# How does a small helical protein hold on to a metallophosphoesterase?

What stands out at this site? A loop phenylalanine, a flat, greasy side chain in a neighbourhood that also holds several lysines. The target is a metallophosphoesterase family protein from Larsenimonas; such enzymes typically use metal ions to cleave phosphate esters.

What is the target's sequence? MAVYVISDTHFGHGNILRHRPEFESIEAHDRTITDRILSVCGKFDSLYILGDVVVYQPGMRYLEEIASQVGFLHIILGNHDNERKGSPALTEYLPLCKSIGAMKHYKNAWLTHAPIHPDELRGNINIHGHVHRSSIDDSRYINVSCEVLAYTPIDMARLVE

And the 85-residue minibinder that starts the work? SKEEELESLERSFERMKKLVEDDFESGDIDEEIMRDVVEKSEMMSEVIRELSRELKNSEDAMERLRELQKGVDKVKKKVEKWLNR

Computed backbone of the complex, before any changes:
């Protein structure tokens, strides 16, 4: 059993292709990300997705597929989760995941969607998404956005003490 | 193959056991992940039962499955005790 993390899957988000031009269609985007998640996460593993998970409803099928094969799905909400007309309702996530939260403390890390203010780190690192390919020039912030991870979840044991 | 499934299950258990041992040794234990461990232990016991039926004619596989079940039960019991502290 391992604990994996990734952020900003943006399932069903056609306009994400403007920022992820390596994908030829939203279907290819969503299928590739799903396949890469399932290539490392199995039925005895836990996966944290740090927000902006499914932007529009057609993308929910990919989260459903992940939830059917990954042992334990945990979601930290992002600013686009349930934001738009056509987004899944938050209640649609409930049967798919073991937890939904705003932020989580795990080992020496804060797990959040957006980076938090440095004064709130309180001796911890911050594992986050939201900023995609942007970086914070501070080693206490670890960006796990899909783009940074080449769309493949990372084992949290490599990030925390 | 069913032998490959047994090998995969053994590897998954060893990873879970290591995660639990490392957390208990450090004292930095996450309750949410330990709840996942209990449910995964129960899932592993179900898979062990299925593989025992499918591999019942292999003495090697049956011995491995018995040892695996003992390990799973030990880890589950340790984590449950901690969760109920």
């Amino acid at each position: 059993m391992a604990v994996y993390v990734i952020s900003d899957t943006h399932f069903g988000h056609g306009n994400i292709l403007r920022h992820r031009p390596e994908f030829e269609s939203i279907e290819a985007h969503d299928r590739t990300i799903t396949d890469r998640i399932l290539s490392v996460c199995g039925k005895f593993d836990s996966l944290y997705i740090l927000g902006d998970v499914v932007v529009y409803q057609p993308g929910m099928r990919y989260l459903e597929e992940i939830a059917s094969q990954v042992g334990f799905l945990h979601i930290i909400l992002g600013n686009h989760d349930n934001e738009r007309k056509g987004s899944p309702a938050l209640t649609e996530y409930l049967p798919l995941c073991k937890s939904i939260g705003a932020m989580k403390h795990y080992k020496n890390a804060w797990l959040t969607h957006a980076p938090i203010h440095p004064d709130e780190l309180r001796g911890n690192i911050n594992i986050h998404g939201h900023v995609h390919r942007s970086s914070i020039d501070d080693s206490r912030y670890i960006n796990v956005s899909c783009e940074v991870l080449a769309y493949t979840p990372i084992d949290m044991a490599r990030l925390v003490e | 193959s069913k032998e490959e499934e047994l090998e995969s299950l053994e590897r998954s258990f060893e990873r879970m056991k290591k995660l639990v041992e490392d957390d208990f040794e450090s004292g930095d234990i996450d309750e949410e992940i330990m709840r996942d461990v209990v449910e995964k232990s129960e899932m592993m016991s179900e898979v062990i039962r299925e593989l025992s039926r499918e591999l019942k004619n292999s003495e090697d596989a049956m011995e491995r499955l018995r040892e695996l079940q003992k390990g799973v039960d030990k880890v589950k019991k340790k984590v449950e005790k901690w969760l109920n502290r």

How far can the results be trusted? Structures and binding effects alike are computed here; nothing has been measured.

Where do the two proteins meet? The phenylalanine is the target's Phe44, and the binder's Leu9, Ser12, Lys40, Met43 and Met44 pack against it in the model. The binder's first two helices and the loop between them make the contacts, while its third helix stays away. Each variant below is compared with the best design so far, which at first is the starting design.

## 1. Serine 12 and glutamate 32

Do serine 12 to methionine, on helix 1, and glutamate 32 to phenylalanine, on helix 2, weaken binding when made together? Yes, by a wide margin in the prediction, so the starting design stays. There, Ser12 pairs backbone to backbone with the target's Met1 and packs on Phe44. Glu32 hydrogen-bonds to Tyr48 and Ser99 and forms a salt bridge with Lys104. The variant's pose is too uncertain to read new contacts. Phenylalanine cannot replace glutamate's charge, a likely part of the loss, though the two substitutions cannot be separated.

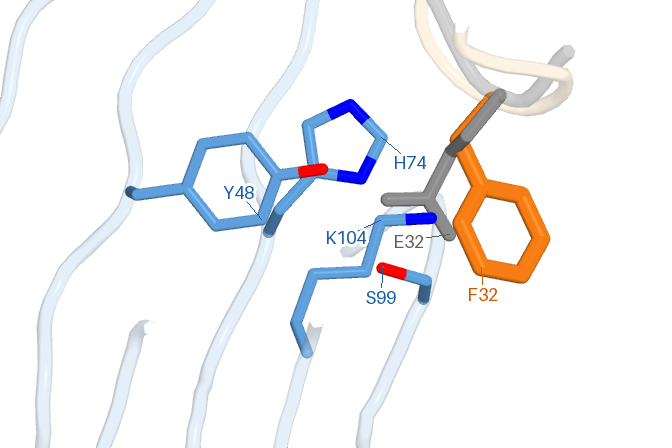
Glutamate 32 to phenylalanine in close-up, old side chain gray and new one orange, with target residues Tyr48, His74, Ser99 and Lys104 in blue. Dashes in these pictures mark polar contacts in a single prediction; some don't hold up in repeat predictions, and the text doesn't count them.

## 2. Isoleucine 33

State how the isoleucine 33 to leucine substitution, on helix 2, alters the interaction between the binder and the target. The interaction is greatly diminished, by prediction, and the variant is set aside. Ile33 packs on the target's Val3, Tyr48 and Tyr106. Leucine is just as greasy and the same size, so the difference probably lies in its shape. The model gives no trustworthy placement for it.

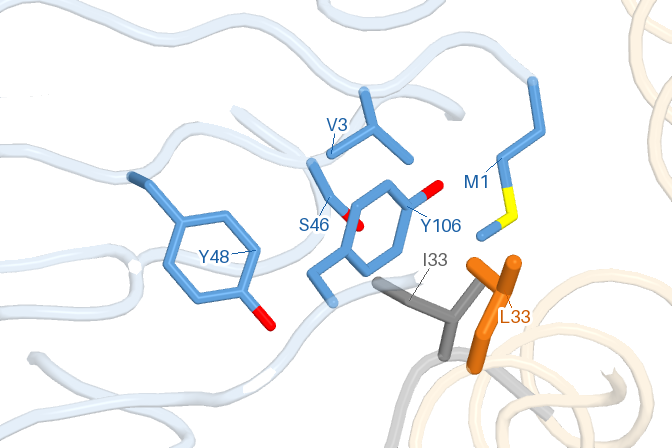
Isoleucine 33 to leucine in close-up, with target residues Met1, Val3, Ser46, Tyr48 and Tyr106.

## 3. Aspartate 30 and glutamate 39

Would you kindly tell me whether the variant with aspartate 30 to phenylalanine, in the loop, and glutamate 39 to valine, on helix 2, is a gain or a loss for binding? Seemingly a loss, on the computed ranking, and the best design so far is unchanged. Phe30 still packs on the target's Tyr106 and Val39 on Phe72. Gone are the salt bridges from Asp30 to Lys104 and from Glu39 to Lys98, as well as neighbouring Asp28's backbone hydrogen bond to Lys107. Losing two acids that face lysines plausibly costs more than the greasy replacements return.

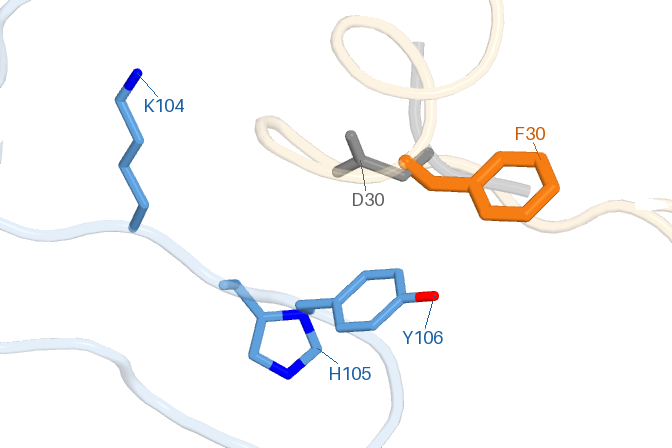
Aspartate 30 to phenylalanine in close-up, with target residues Lys104, His105 and Tyr106.

## 4. Arginine 15 and aspartate 36

Do arginine 15 to glutamate, on helix 1, and aspartate 36 to glycine, on helix 2, weaken binding as a pair? Yes, heavily, the model predicts, and the pair is dropped. Arg15 packs on the target's Met1 and forms a salt bridge with Asp45; glutamate would set like charges facing each other. Asp36 hydrogen-bonds to Ser46 and His74 and packs on Phe72, whereas glycine has no side chain to do so. Either change could be to blame, and the variant's pose is too unsure to tell.

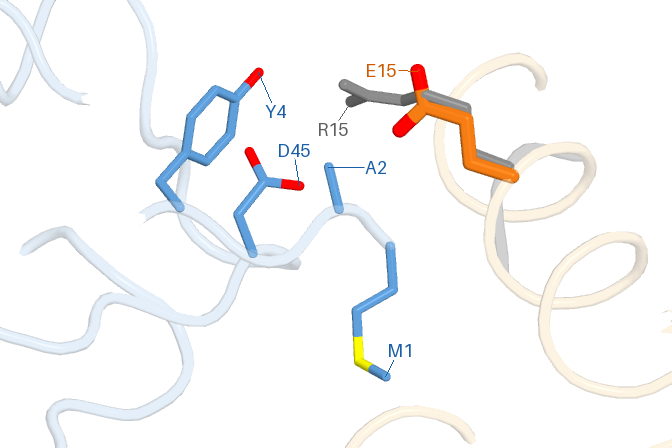
Arginine 15 to glutamate in close-up, with target residues Met1, Ala2, Tyr4 and Asp45.

## 5. Arginine 15 again

State how the arginine 15 to histidine substitution, made alone, alters the interaction between the binder and the target. It is diminished, according to the prediction, and arginine stays. His15 still packs on the target's Met1, but the salt bridge with Asp45 is gone, and the binder's Met43 no longer packs on Phe72. The shorter, less reliably charged histidine may simply be a poorer partner for Asp45.

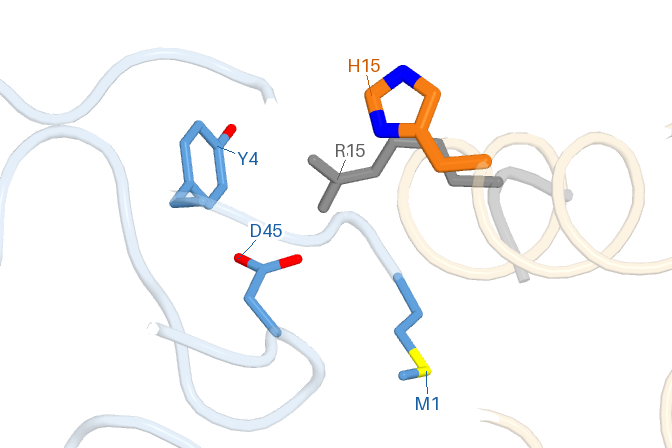
Arginine 15 to histidine in close-up, with target residues Met1, Tyr4 and Asp45.

## 6. Lysine 40 and methionine 44

Would you kindly tell me whether lysine 40 to arginine with methionine 44 to leucine, both on helix 2, is a gain or a loss for binding? Seemingly a loss, as computed, so both original residues remain. Lys40 packs on the target's Met1, Phe44, Asp45 and Phe72, and its side chain hydrogen-bonds to Ser46 and to the backbone of Phe44 and Asp45. Met44 packs on Phe44. Arginine keeps the charge but is bulkier, which may crowd the spot. With no dependable pose and two changes at once, that remains a guess.

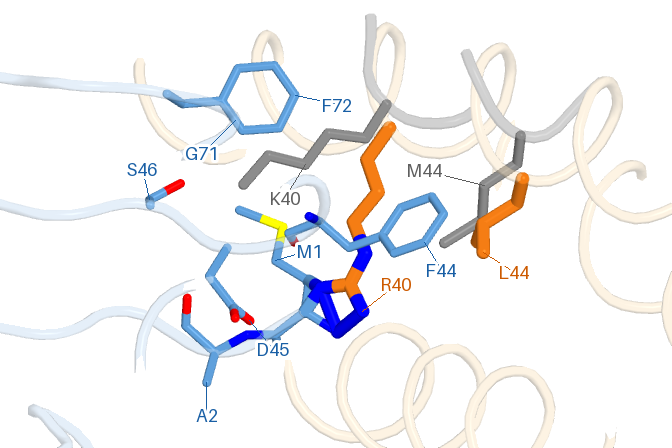
Lysine 40 to arginine and methionine 44 to leucine in close-up, with target residues Met1, Ala2, Phe44, Asp45, Ser46, Gly71 and Phe72.

## 7. Leucine 19 and aspartate 28

Do leucine 19 to tryptophan, on helix 1, and aspartate 28 to tryptophan, in the loop, weaken binding? Yes, they do in the prediction, and the best design so far holds. Yet the contacts look richer: Trp19 packs on the target's Met1, Val3 and Tyr106, where Leu19 made only marginal contact, and Trp28 packs on Tyr106 and Lys107. In exchange, Asp28's backbone hydrogen bond to Lys107 disappears, Ile33 leaves Tyr48 and Val37 leaves Met1. Two such large side chains probably disturb their neighbours.

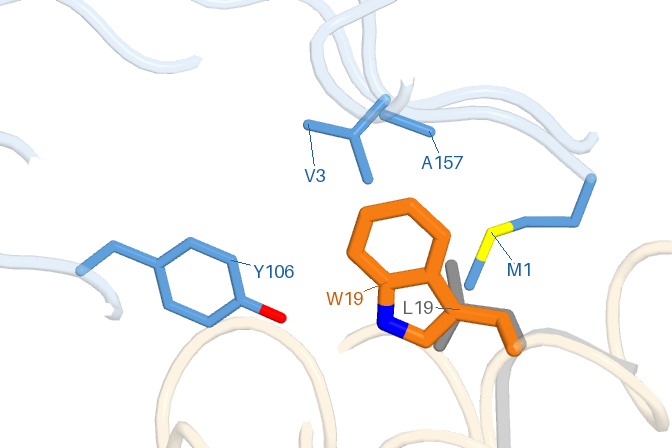
Leucine 19 to tryptophan in close-up, with target residues Met1, Val3, Tyr106 and Ala157.

## 8. Glutamate 63 and valine 75

State how glutamate 63 to arginine and valine 75 to isoleucine, both on helix 3, alter the interaction between the binder and the target. The interaction is enhanced, by prediction, and this variant becomes the best design so far. Neither position touches the target before or after. The one new contact is the binder's Met43 packing on the target's Lys43, which hardly explains the gain, and the two substitutions must share the credit.

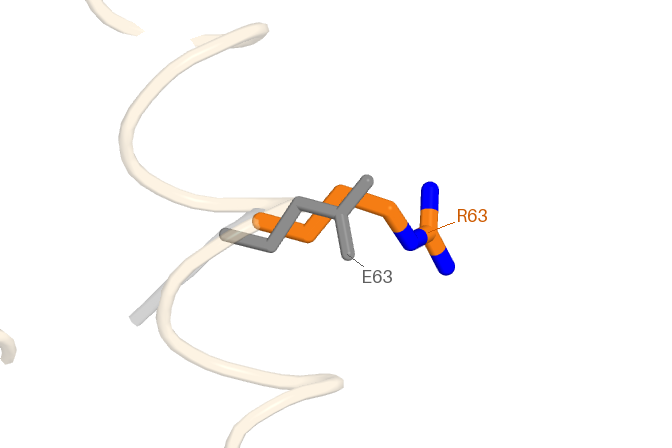
Glutamate 63 to arginine in close-up, with no target residue near enough to be drawn.

## 9. Arginine 35

Would you kindly tell me whether the arginine 35 to glutamate variant, on helix 2, is a gain or a loss for binding? Seemingly a loss, in the model's estimate, and it is not kept. Arg35 has no steady contact with the target; Glu35 just grazes Lys98. Opposite charges there ought to help, so the contacts do not explain the result. The only recorded loss is Met43's packing on Phe72.

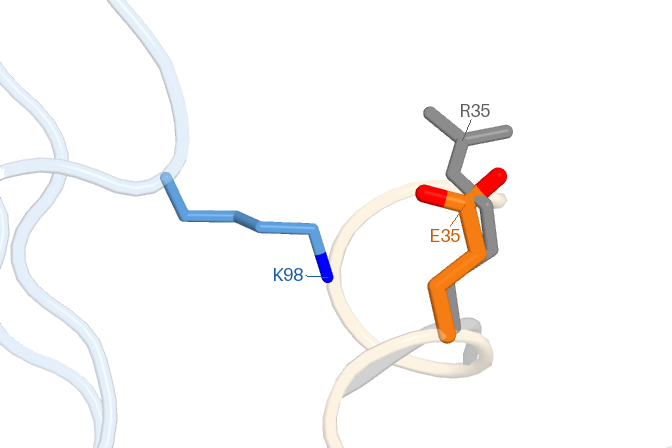
Arginine 35 to glutamate in close-up, with target residue Lys98.

## 10. Valine 47

Does valine 47 to serine, on helix 2, weaken binding? Yes, it is predicted to, and valine stays. Both side chains sit at the rim, lightly touching the target's Lys43 and Phe44. As the contacts are the same, the likeliest reason is polarity: serine is a less greasy neighbour for phenylalanine.

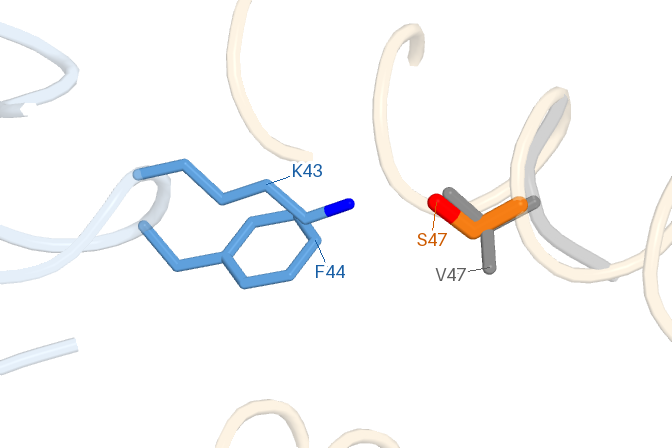
Valine 47 to serine in close-up, with target residues Lys43 and Phe44.

## 11. Lysine 40 again

State how the lysine 40 to alanine substitution alters the interaction between the binder and the target. The interaction is greatly enhanced, the prediction says, and this becomes the best design so far. On paper much is lost: Lys40's packing on Met1, Phe44 and Asp45, and its hydrogen bonds to Ser46 and the backbone of Phe44. Ala40 packs only on Phe72, while Arg15 gains a hydrogen bond to Tyr4. A contact count would mislead here; perhaps the long, charged lysine costs more to bury than its bonds repay.

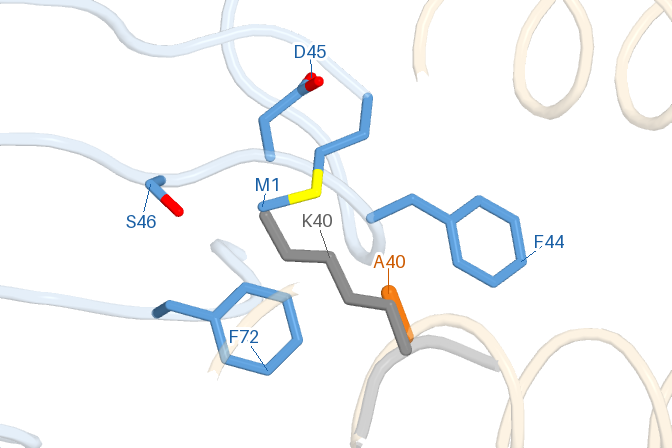
Lysine 40 to alanine in close-up, with target residues Met1, Phe44, Asp45, Ser46 and Phe72.

## 12. Valine 37 and glutamate 39

Would you kindly tell me whether valine 37 to tryptophan with glutamate 39 to asparagine, both on helix 2, is a gain or a loss for binding? Seemingly a heavy loss, as modelled, and the alanine 40 design remains the one to beat. Val37 packs on the target's Met1; Glu39 packs on Phe72 and forms a salt bridge with Lys98. Tryptophan is far larger than valine, and asparagine lacks glutamate's charge. Either could do the harm, and the uncertain pose does not say which.

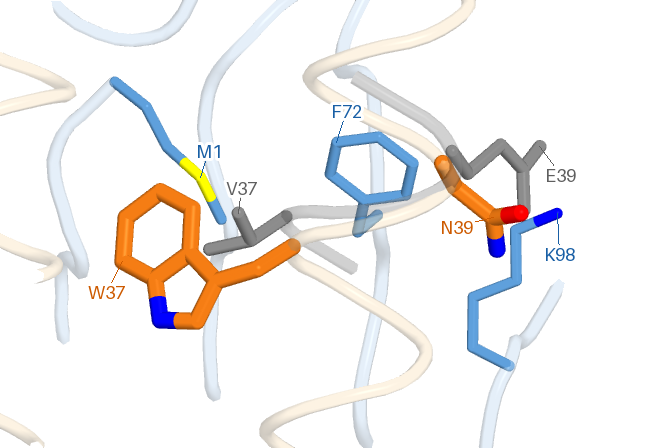
Glutamate 39 to asparagine and valine 37 to tryptophan, laid onto the earlier design's pose, with target residues Met1, Phe72 and Lys98.

## 13. Arginine 15 and aspartate 28

Do arginine 15 to lysine, on helix 1, and aspartate 28 to serine, in the loop, weaken binding? No, predicted binding looks unaffected, and the best design so far is kept. In that design Arg15 packs on the target's Met1, hydrogen-bonds to Tyr4 and forms a salt bridge with Asp155. Lys15 keeps only the packing. Ser28 still packs on Lys107 but loses the backbone hydrogen bond. These polar contacts therefore seem to add little, unless one change offsets the other.

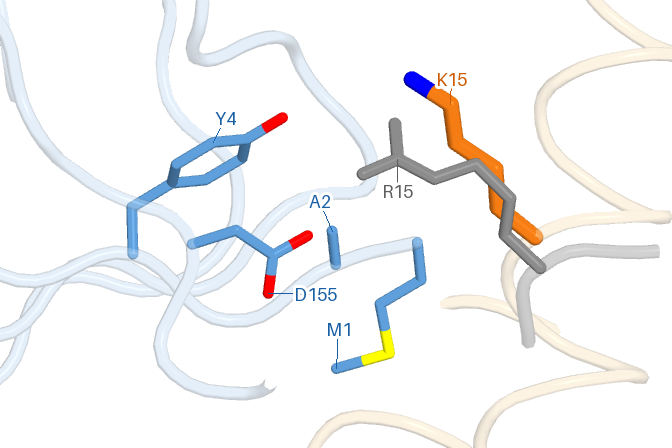
Arginine 15 to lysine in close-up, with target residues Met1, Ala2, Tyr4 and Asp155.

## 14. Aspartate 36

State how the aspartate 36 to glutamate substitution, on helix 2, alters the interaction between the binder and the target. It is diminished, by prediction, and aspartate stays. Glu36 keeps the hydrogen bonds to Ser46 and His74 and the packing on Phe72, but not the packing on Met1. Around it, Glu32 loses Ser99, Ile33 loses Tyr48 and Met43 loses Phe72, though Met16 gains a backbone pairing with Met1. The charge is the same, so the longer side chain probably upsets a close fit.

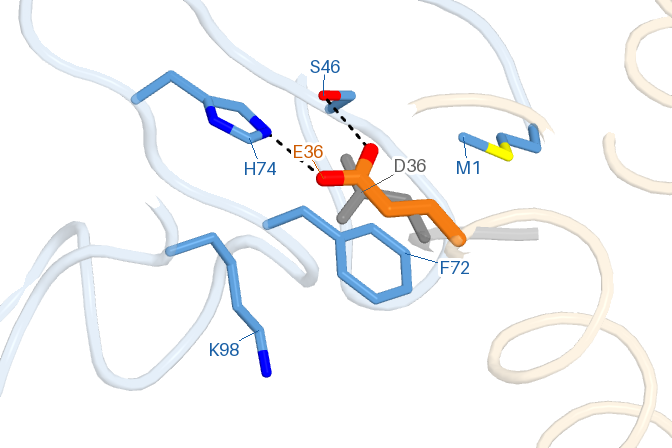
Aspartate 36 to glutamate in close-up, with target residues Met1, Ser46, Phe72, His74 and Lys98.

## 15. Arginine 15 and glutamate 32

Would you kindly tell me whether arginine 15 to valine, on helix 1, with glutamate 32 to serine, on helix 2, is a gain or a loss for binding? Seemingly a loss, on the computed ranking, so the pair is left behind. Val15 packs on the target's Met1 and Ala2 without Arg15's polar contacts. Ser32 only brushes Tyr48, His74 and Lys104, where Glu32 has hydrogen bonds and a salt bridge. The missing charge opposite Lys104 is a plausible cause, but the pair does not prove it.

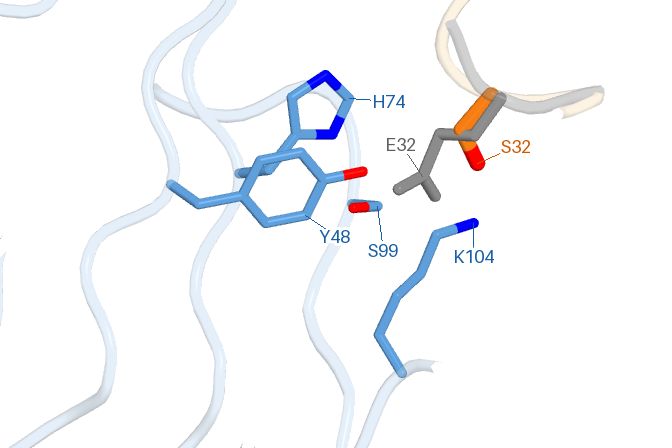
Glutamate 32 to serine in close-up, with target residues Tyr48, His74, Ser99 and Lys104.

## 16. Arginine 15 once more

Does arginine 15 to glutamine, made alone, weaken binding? No, binding looks unaffected in the prediction, and arginine is retained. Gln15 packs on the target's Met1 and its side chain hydrogen-bonds to that residue's backbone, replacing the links to Tyr4 and Asp155. An uncharged but polar side chain seems to serve here, so lost charge alone may not account for histidine's poorer showing in the earlier design.

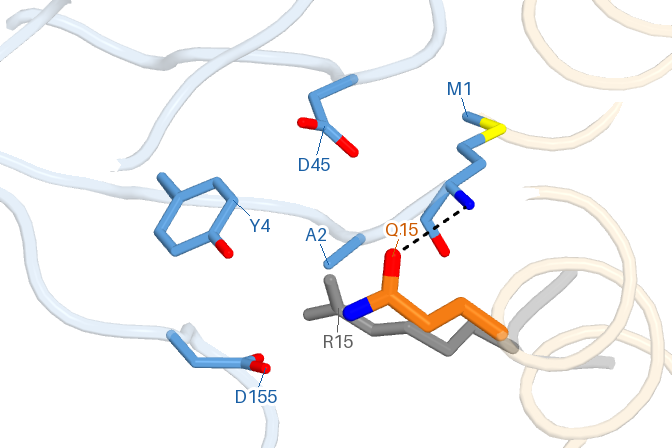
Arginine 15 to glutamine in close-up, with target residues Met1, Ala2, Tyr4, Asp45 and Asp155.

## 17. Arginine 15 and glutamate 50

State how arginine 15 to glutamine, on helix 1, with glutamate 50 to lysine, on helix 2, alters the interaction between the binder and the target. It leaves the predicted interaction unaltered, and the best design so far stands. Gln15 packs on the target's Met1, this time without a hydrogen bond. Position 50 has no steady target contact with either residue, so little effect from it would be expected.

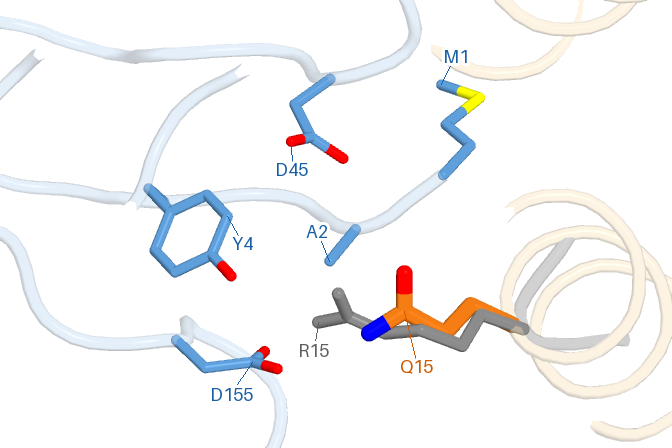
Arginine 15 to glutamine in close-up, from the variant that also carries lysine 50, with target residues Met1, Ala2, Tyr4, Asp45 and Asp155.

## Which design comes out best?

It is the starting design with arginine 63, isoleucine 75 and alanine 40, predicted to bind far better than the start: SKEEELESLERSFERMKKLVEDDFESGDIDEEIMRDVVEASEMMSEVIRELSRELKNSEDAMRRLRELQKGVDKIKKKVEKWLNR

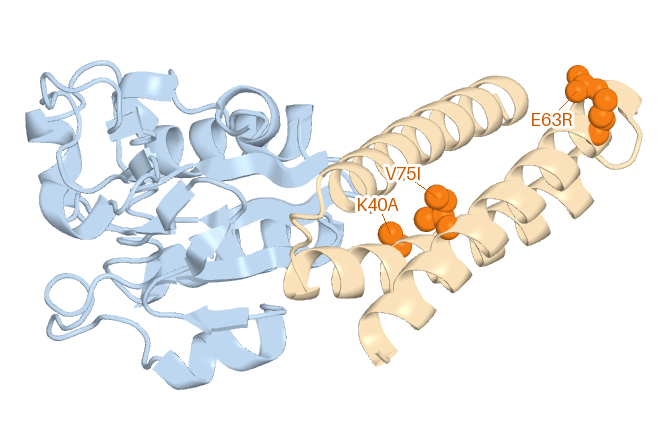
The whole final complex, target pale blue and binder pale orange, with the side chains that differ from the start as orange spheres.

## What does this target want from a binder?

Where is the greasy core? The predictions favor isoleucine at 33, against Val3, Tyr48 and Tyr106; even leucine fares much worse. Leu9, Met43 and Met44 cover Phe44, and valine at 47 is preferred to serine. Valine at 37 suits Met1, while tryptophan there came with a heavy loss, in company with another change.

Where does charge matter? Acids at 23, 30, 32 and 39 face the target's lysines. Replacing those at 30, 32 and 39 always accompanied a loss, though always in pairs, so the case is suggestive. Aspartate at 36 is favored over the longer glutamate.

Where is there freedom? Position 15 accepts arginine or glutamine, and probably lysine; histidine did worse in an earlier design, and glutamate and valine did worse alongside other changes.

What should be avoided? A long, charged side chain at 40, where small alanine is strongly favored, and bulky additions made just to gather contacts: the tryptophans at 19 and 28 made more of them and still ranked worse. Nor should distant positions be ignored, since the paired changes on helix 3 helped for reasons the contacts do not show.